# Reshaping a minibinder's interface with CdiI

A tryptophan on a strand is the landmark of this site on CdiI from Pseudomonas aeruginosa. With a proline, a valine and a phenylalanine, it offers nonpolar surface among several charged residues. The binder is a helical protein of 93 residues.

Target sequence: MPERVGLSGWAWRSSSPVAVISRSLDEMVGICGDFELSEDGLDEFHFAVYRYVGKYFLLLRYFNYPGEGDVFMHDGEFDSEALFGFLSGIGLSESDVSWMLREGNG

Starting binder: SRTILEVVEAIEEALPGGKMTDAEKKEVSGLLNELIDLLEEERDSLSDEKQDNKEFLSEMIAKAENRVENIDDTHVNQIRFLLKRVKKYLKDN

Predicted complex (target, then binder):
């Protein structure tokens, strides 16, 4: 099952969005718990980092950005089976995913 | 000619909240190609001492090229995040 970990395991370099979640922040807190706060020198955001099957997954939602949350993986680590397992493991289903990166595009 | 920041802001203004129309894809792709040219100029202007910055710019160029090549399979958030990384670079340098 995905394990919640600290931000120190995440590296911003060489990463990109791999999925977009159509749940609100309040709904996500209800499903998978509280989010932490940080900023990137431009904007503030809520986040959670998980480790699952030897990979890291970042859930990220900027304060000033409309409605949806992003899932990030490090470049070259994208694997749709691992992503689906991660999402399922934190309590989300395919119907909660409004967009997902296709294999071979990333 | 425009600055990197001016092109970034033009892309941000052209991006819709959701799916891009065919016209929006064409406009965004054109602006991304302009951004790529400017990032290449920026990278080529840096001294060899700024190797980390050169590598960062090369990464941004490659990501932008990939979005243009795959514009039909691109989510606007992939572009927004790329633009945010470029803006952070401009702020820090």
């Amino acid at each position: 099952m995905p394990e919640r970990v600290g931000l120190s395991g995440w590296a911003w370099r060489s990463s990109s969005p791999v999925a977009v979640i159509s749940r609100s922040l309040d709904e996500m807190v209800g499903i998978c718990g509280d989010f932490e706060l940080s900023e990137d020198g431009l904007d503030e955001f809520h986040f959670a980092v998980y480790r699952y099957v030897g990979k890291y997954f970042l859930l990220l939602r900027y304060f000033n950005y409309p409605g949806e949350g992003d899932v990030f993986m490090h470049d070259g680590e994208f694997d749709s089976e691992a992503l689906f397992g991660f999402l399922s493991g934190i309590g989300l289903s395919e119907s909660d995913v409004s967009w997902m990166l296709r294999e071979g595009n990333g | 000619s425009r600055t990197i920041l001016e092109v970034v802001e033009a892309i941000e203004e052209a991006l819709p909240g959701g799916k891009m129309t065919d016209a929006e894809k064409k406009e965004v792709s054109g602006l991304l190609n302009e951004l790529i040219d400017l990032l290449e100029e920026e990278r080529d202007s840096l001294s060899d001492e700024k190797q980390d910055n050169k590598e960062f710019l090369s990464e941004m160029i490659a990501k932008a090229e990939n979005r243009v090549e795959n514009i039909d399979d691109t989510h606007v958030n992939q572009i927004r995040f790329l633009l945010k990384r470029v803006k952070k670079y401009l702020k820090d340098n």

Nothing here is measured: all structures and outcomes come from computational prediction. Each round applies swaps to the parent, the best binder so far.

## Round 1

D73E+K88M is predicted to be strongly deleterious. The parent's loop residue Asp73 forms a salt bridge with target Arg102, while its Lys88 only grazes the target. Glutamate keeps the charge but lengthens the reach, and methionine is uncharged. The variant cannot be placed reliably, leaving the cause open.

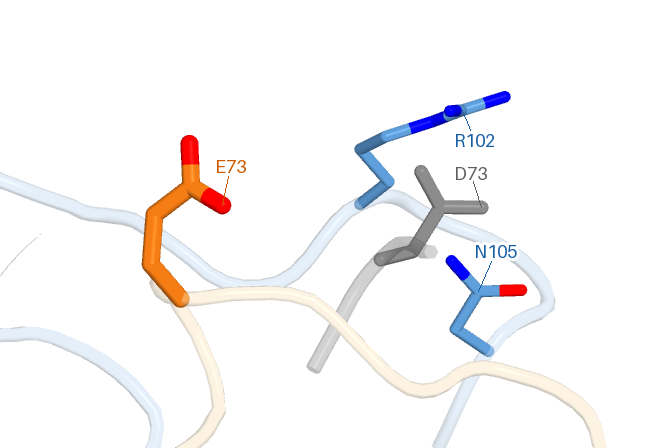
D73E overlaid on the parent's pose, with the old side chain gray, the new one orange, and target Arg102 and Asn105 blue. Throughout, dashed lines are the polar contacts of just the one model drawn; the text goes by what most predictions agree on, which may be fewer bonds.

## Round 2

The prediction for K63R+H75R+Q78G is very harmful. In the parent, Lys63 pairs with target Asp75, and His75 and Gln78 rest against target Trp99. No dependable pose emerges, perhaps partly because glycine removes packing surface and tends to destabilize helices.

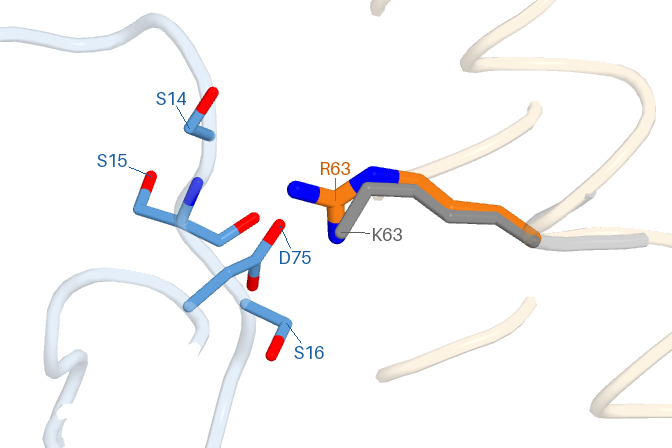
K63R on the parent's pose, near target Ser15 and Asp75.

## Round 3

E59L+R80A is predicted to do great harm. Leucine removes the like-charge pairing of binder Glu59 with target Asp75, while alanine removes the long Arg80 side chain that lies against target Tyr65. Any relief seems outweighed, as the binder's placement becomes uncertain.

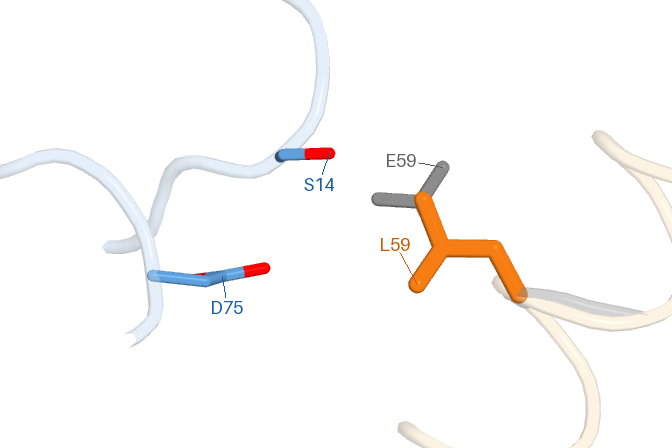
E59L on the parent's pose, near target Ser14 and Asp75.

## Round 4

Together, H75L+R80V+K84I are predicted to be highly deleterious. The parent's Lys84 bridges to target Asp40 and Asp43, which isoleucine cannot do. With no trustworthy pose, these nonpolar replacements appear a poor match as a set.

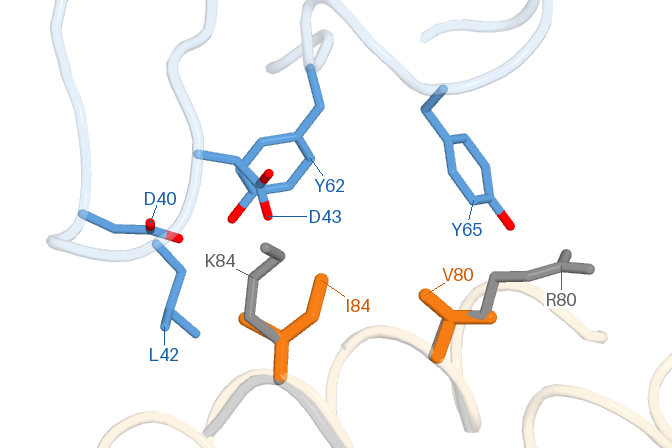
K84I and R80V on the parent's pose, near target Asp40, Asp43 and Tyr65.

## Round 5

F81L+K84T+K87L is predicted to be very harmful. The binder gives up the ring that meets target Pro17 and Phe72, along with the charge of Lys84. Either loss could explain the unresolved pose, whereas its Lys87 only brushes target Leu42.

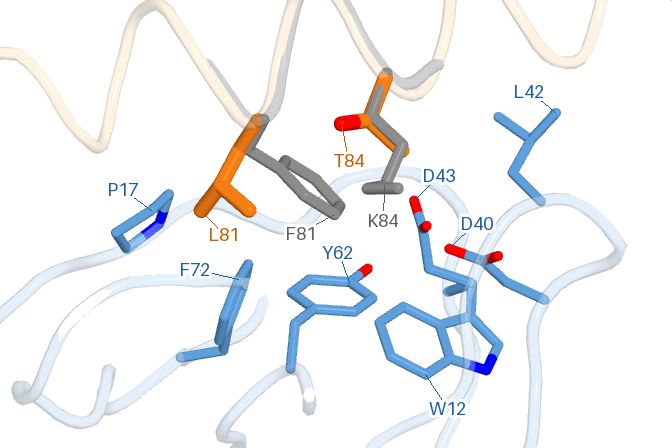
F81L and K84T on the parent's pose, near target Pro17, Asp43 and Phe72.

## Round 6

D73N+N77H is predicted to be beneficial, and the variant becomes the parent. Binder His77 keeps asparagine's hydrogen bond to target Asp70 and adds packing against target Val20. Binder Gln78 gains a hydrogen bond to the target's Pro17 backbone. Since Asn73 forfeits the salt bridge to target Arg102, histidine is a plausible contributor, but neither swap is tested alone.

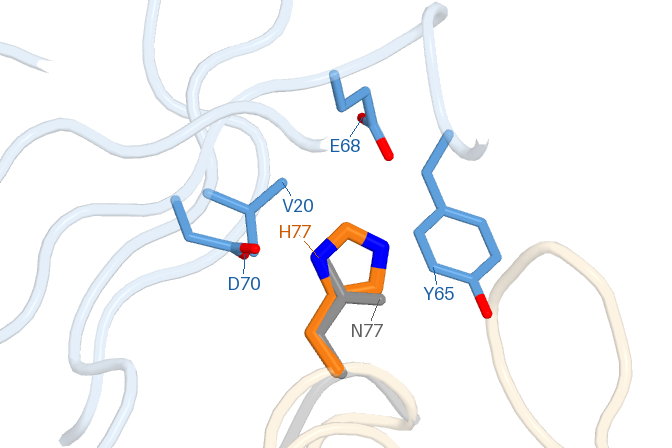
N77H beside target Val20 and Asp70.

## Round 7

A strongly deleterious effect is predicted for E59N+K63R+K91N. All three parent residues make hydrogen bonds: Glu59 to target Ser14, and Lys63 and Lys91 to the target backbone at Ser15 and Gly41. Altered reach may spoil these, though the pose is too uncertain to tell.

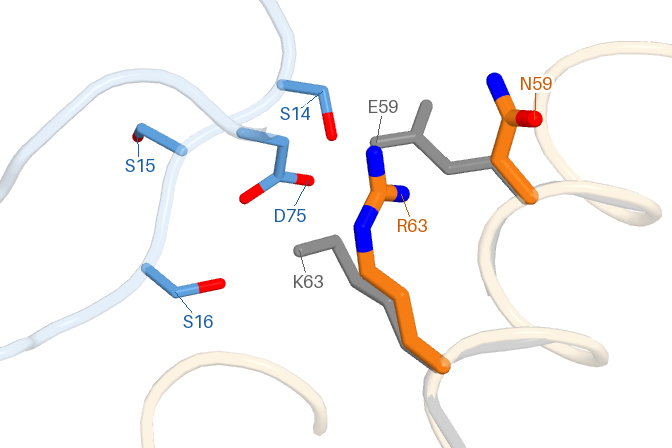
K63R and E59N on the parent's pose, near target Ser14, Ser15 and Asp75.

## Round 8

E59L+N73D is predicted to be severely harmful. Binder position 73 regains its original aspartate, while Leu59 cannot keep the side-chain hydrogen bond to target Ser14. As in round 3, no reliable pose results, which casts suspicion on the shared leucine.

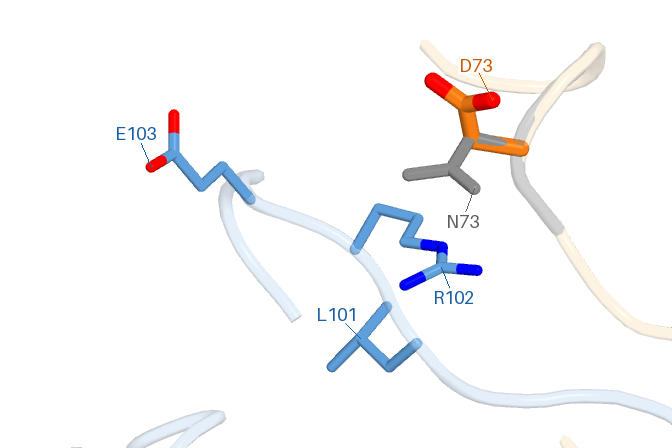
N73D on the parent's pose, near target Leu101 and Arg102.

## Round 9

For E59Q+N73I+H77K, the predicted effect is very harmful. Binder Lys77 forms a salt bridge with target Asp70 and Ile73 meets target Asn105, but Gln59 loses the hydrogen bond to target Ser14. These contacts do not explain so large a setback.

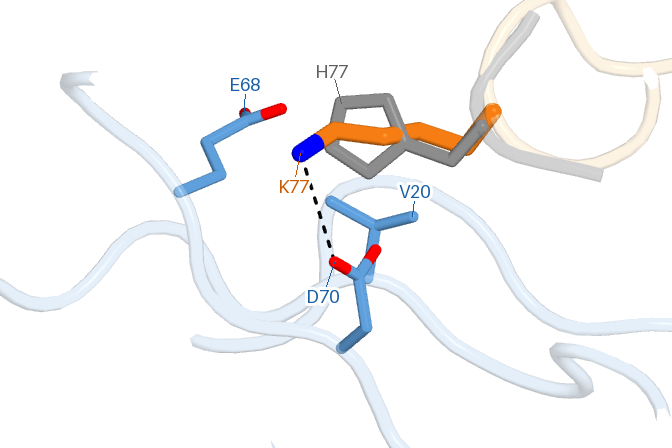
H77K beside target Val20, Glu68 and Asp70.

## Round 10

H75V+K84R+K91S is predicted to be highly deleterious. Binder Arg84 adds a salt bridge to target Asp40. However, Val75 no longer reaches target Val20, and Ser91 and Gln78 lack the parent's hydrogen bonds to the target backbone. The losses apparently outweigh the added charge pairing.

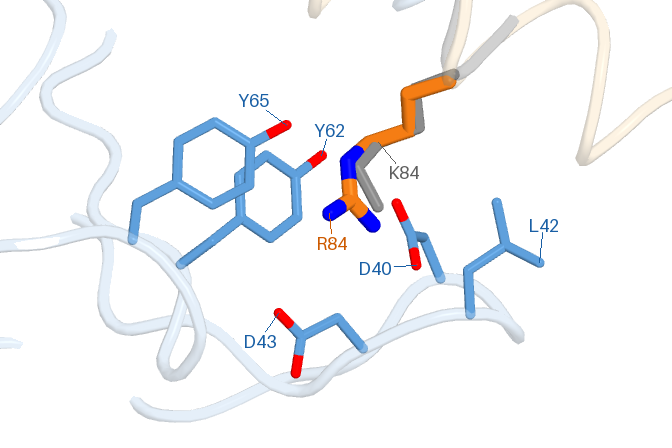
K84R beside target Asp40, Asp43 and Tyr62.

## Round 11

Considerable harm is predicted from E59N+Q78F+F81S. Binder Phe78 loses glutamine's hydrogen bond to target Pro17 and its packing against target Trp99. Ser81 still touches target Pro17 and Phe72, but offers far less nonpolar surface. The binder shifts, possibly to accommodate the redistributed bulk.

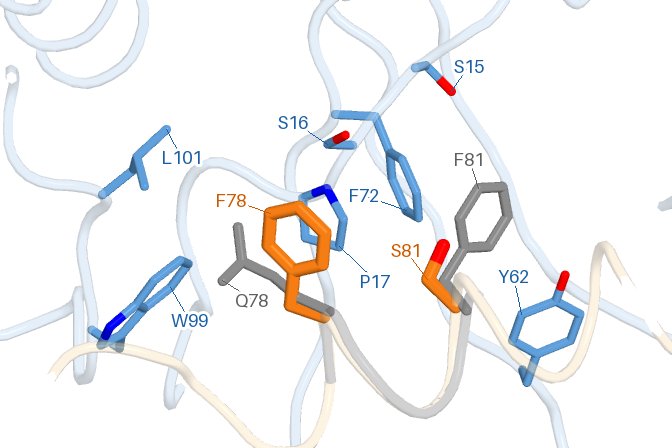
Q78F and F81S beside target Pro17, Phe72 and Trp99.

## Round 12

K63Q+R80P+K84R is predicted to be strongly deleterious. Binder Gln63 merely rests against target Ser15, losing the hydrogen bond there and the salt bridge to target Asp75. Pro80 still meets target Tyr65 but probably strains the binder's fourth helix. Arg84 again reaches target Asp40 without rescuing the design.

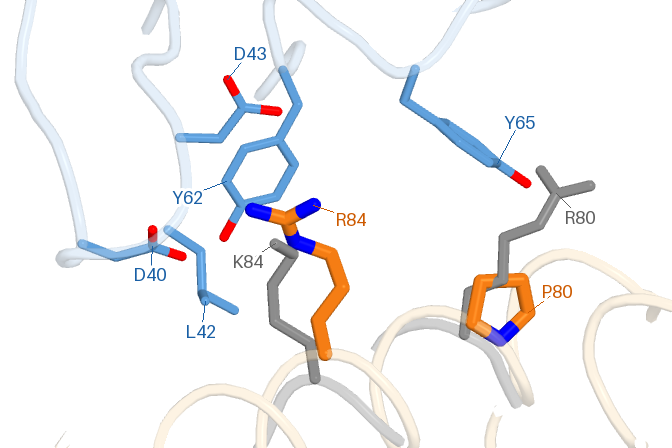
K84R and R80P beside target Asp40, Asp43 and Tyr65.

## Round 13

The pair H75D+R85A is predicted to be very harmful. The parent's Arg85 hardly meets the target, whereas its His75 lies against target Val20 and Trp99. A carboxylate likely suits that nonpolar surface poorly, although there is no credible pose to confirm it.

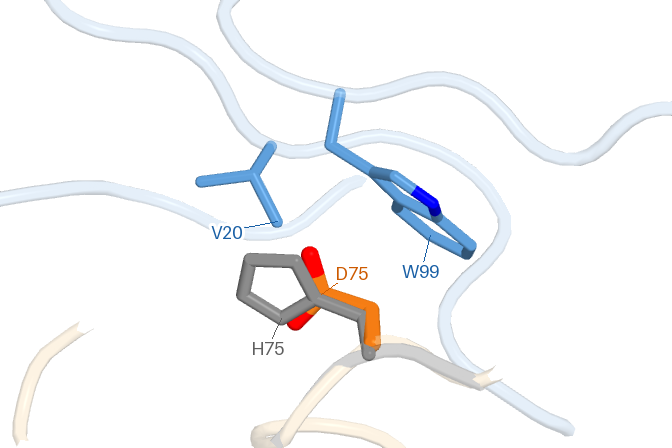
H75D on the parent's pose, near target Val20 and Trp99.

## Round 14

F81H+K84R is predicted to be deleterious. Binder His81 keeps a ring against target Pro17 and Phe72, though a more polar one. Despite some new contacts, Lys63 loses its salt bridge to target Asp75. Binder Gln78 also loses its hydrogen bond to target Pro17, as in rounds 10 and 12, suggesting that Arg84 subtly reseats the helix.

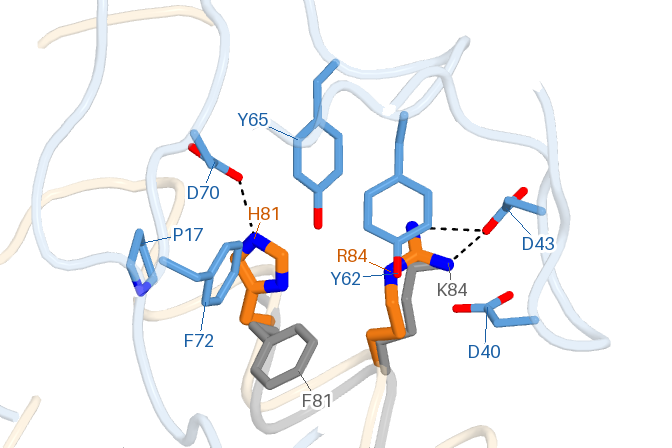
F81H and K84R beside target Pro17, Asp43 and Phe72.

## Round 15

S58D+N73D+R85Q is predicted to be helpful, and all three swaps carry forward. Binder Asp73 recovers the salt bridge to target Arg102 and hydrogen-bonds to target Asn105. Gln85 and Lys63 gain hydrogen bonds to the target backbone at Trp12 and Arg13, respectively. Binder position 58 makes no lasting contact before or after. Credit cannot be divided, but the result further implicates Leu59 in round 8.

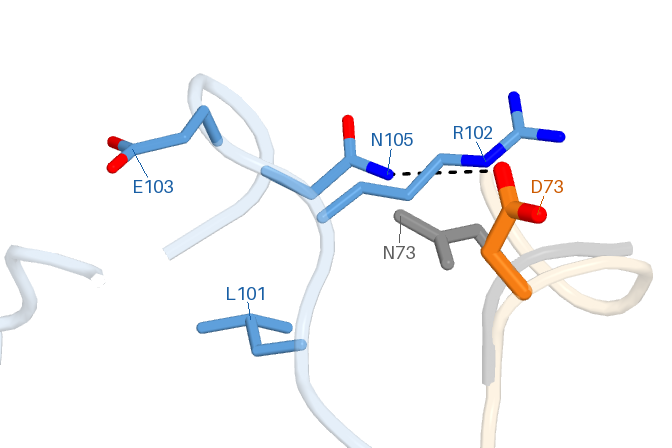
N73D beside target Arg102 and Asn105.

## Round 16

A harmful effect is predicted for D52E+H75S. Binder Glu52 retains aspartate's charge yet loses its salt bridge to target Arg13. The small Ser75 touches target Trp99 but no longer Val20. Side-chain size may matter at both positions.

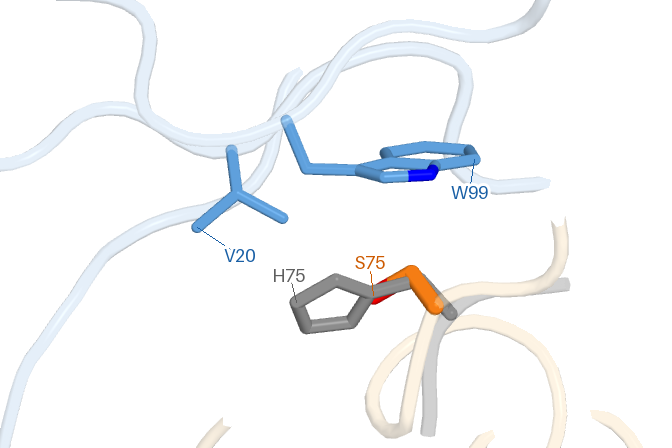
H75S beside target Val20 and Trp99.

## Round 17

E55D+K84A is predicted to be severely deleterious. Binder Asp55 gives up only a glancing contact with target Arg13. Ala84 loses the salt bridges to target Asp40 and Asp43 and meets target Tyr65 in a different pose, suggesting that lysine helps orient the binder.

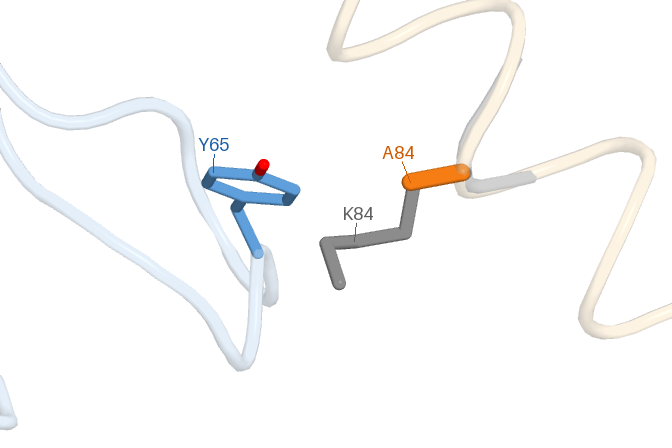
K84A near target Tyr65, with the parent overlaid on the new pose.

## What the target wants

The best design comes from round 15. It differs from the start by S58D+N77H+R85Q, a combination predicted to be strongly beneficial, with a confidently modelled interface.

Final binder: SRTILEVVEAIEEALPGGKMTDAEKKEVSGLLNELIDLLEEERDSLSDEKQDNKEFLDEMIAKAENRVENIDDTHVHQIRFLLKQVKKYLKDN

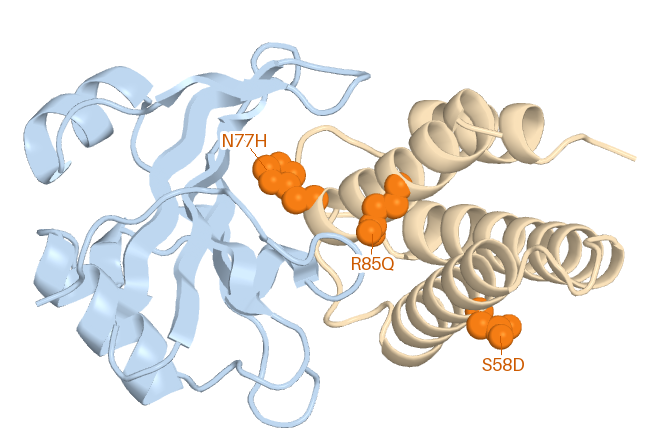
The final complex, with the target pale blue, the binder pale orange and side chains that differ from the start as orange spheres.

The predictions favor rings against the target's nonpolar strand residues: binder His75 on Val20 and Trp99, Phe81 on Pro17 and Phe72, and His77 on Val20 with a hydrogen bond to Asp70. Around these they favor complementary charges, with binder Lys63 facing target Asp75, Lys84 facing Asp40 and Asp43, Asp73 facing Arg102, and Asp52 and Glu59 facing Arg13. The binder's Gln78, Gln85 and Lys91 supply hydrogen bonds to the target backbone.

They disfavor designs that replace the binder's Glu59, Lys63, His75, Gln78, Phe81 or Lys84, even with arginine for lysine, or that put glycine or proline in its fourth helix. Because every round combines swaps, these preferences for individual positions remain inferences.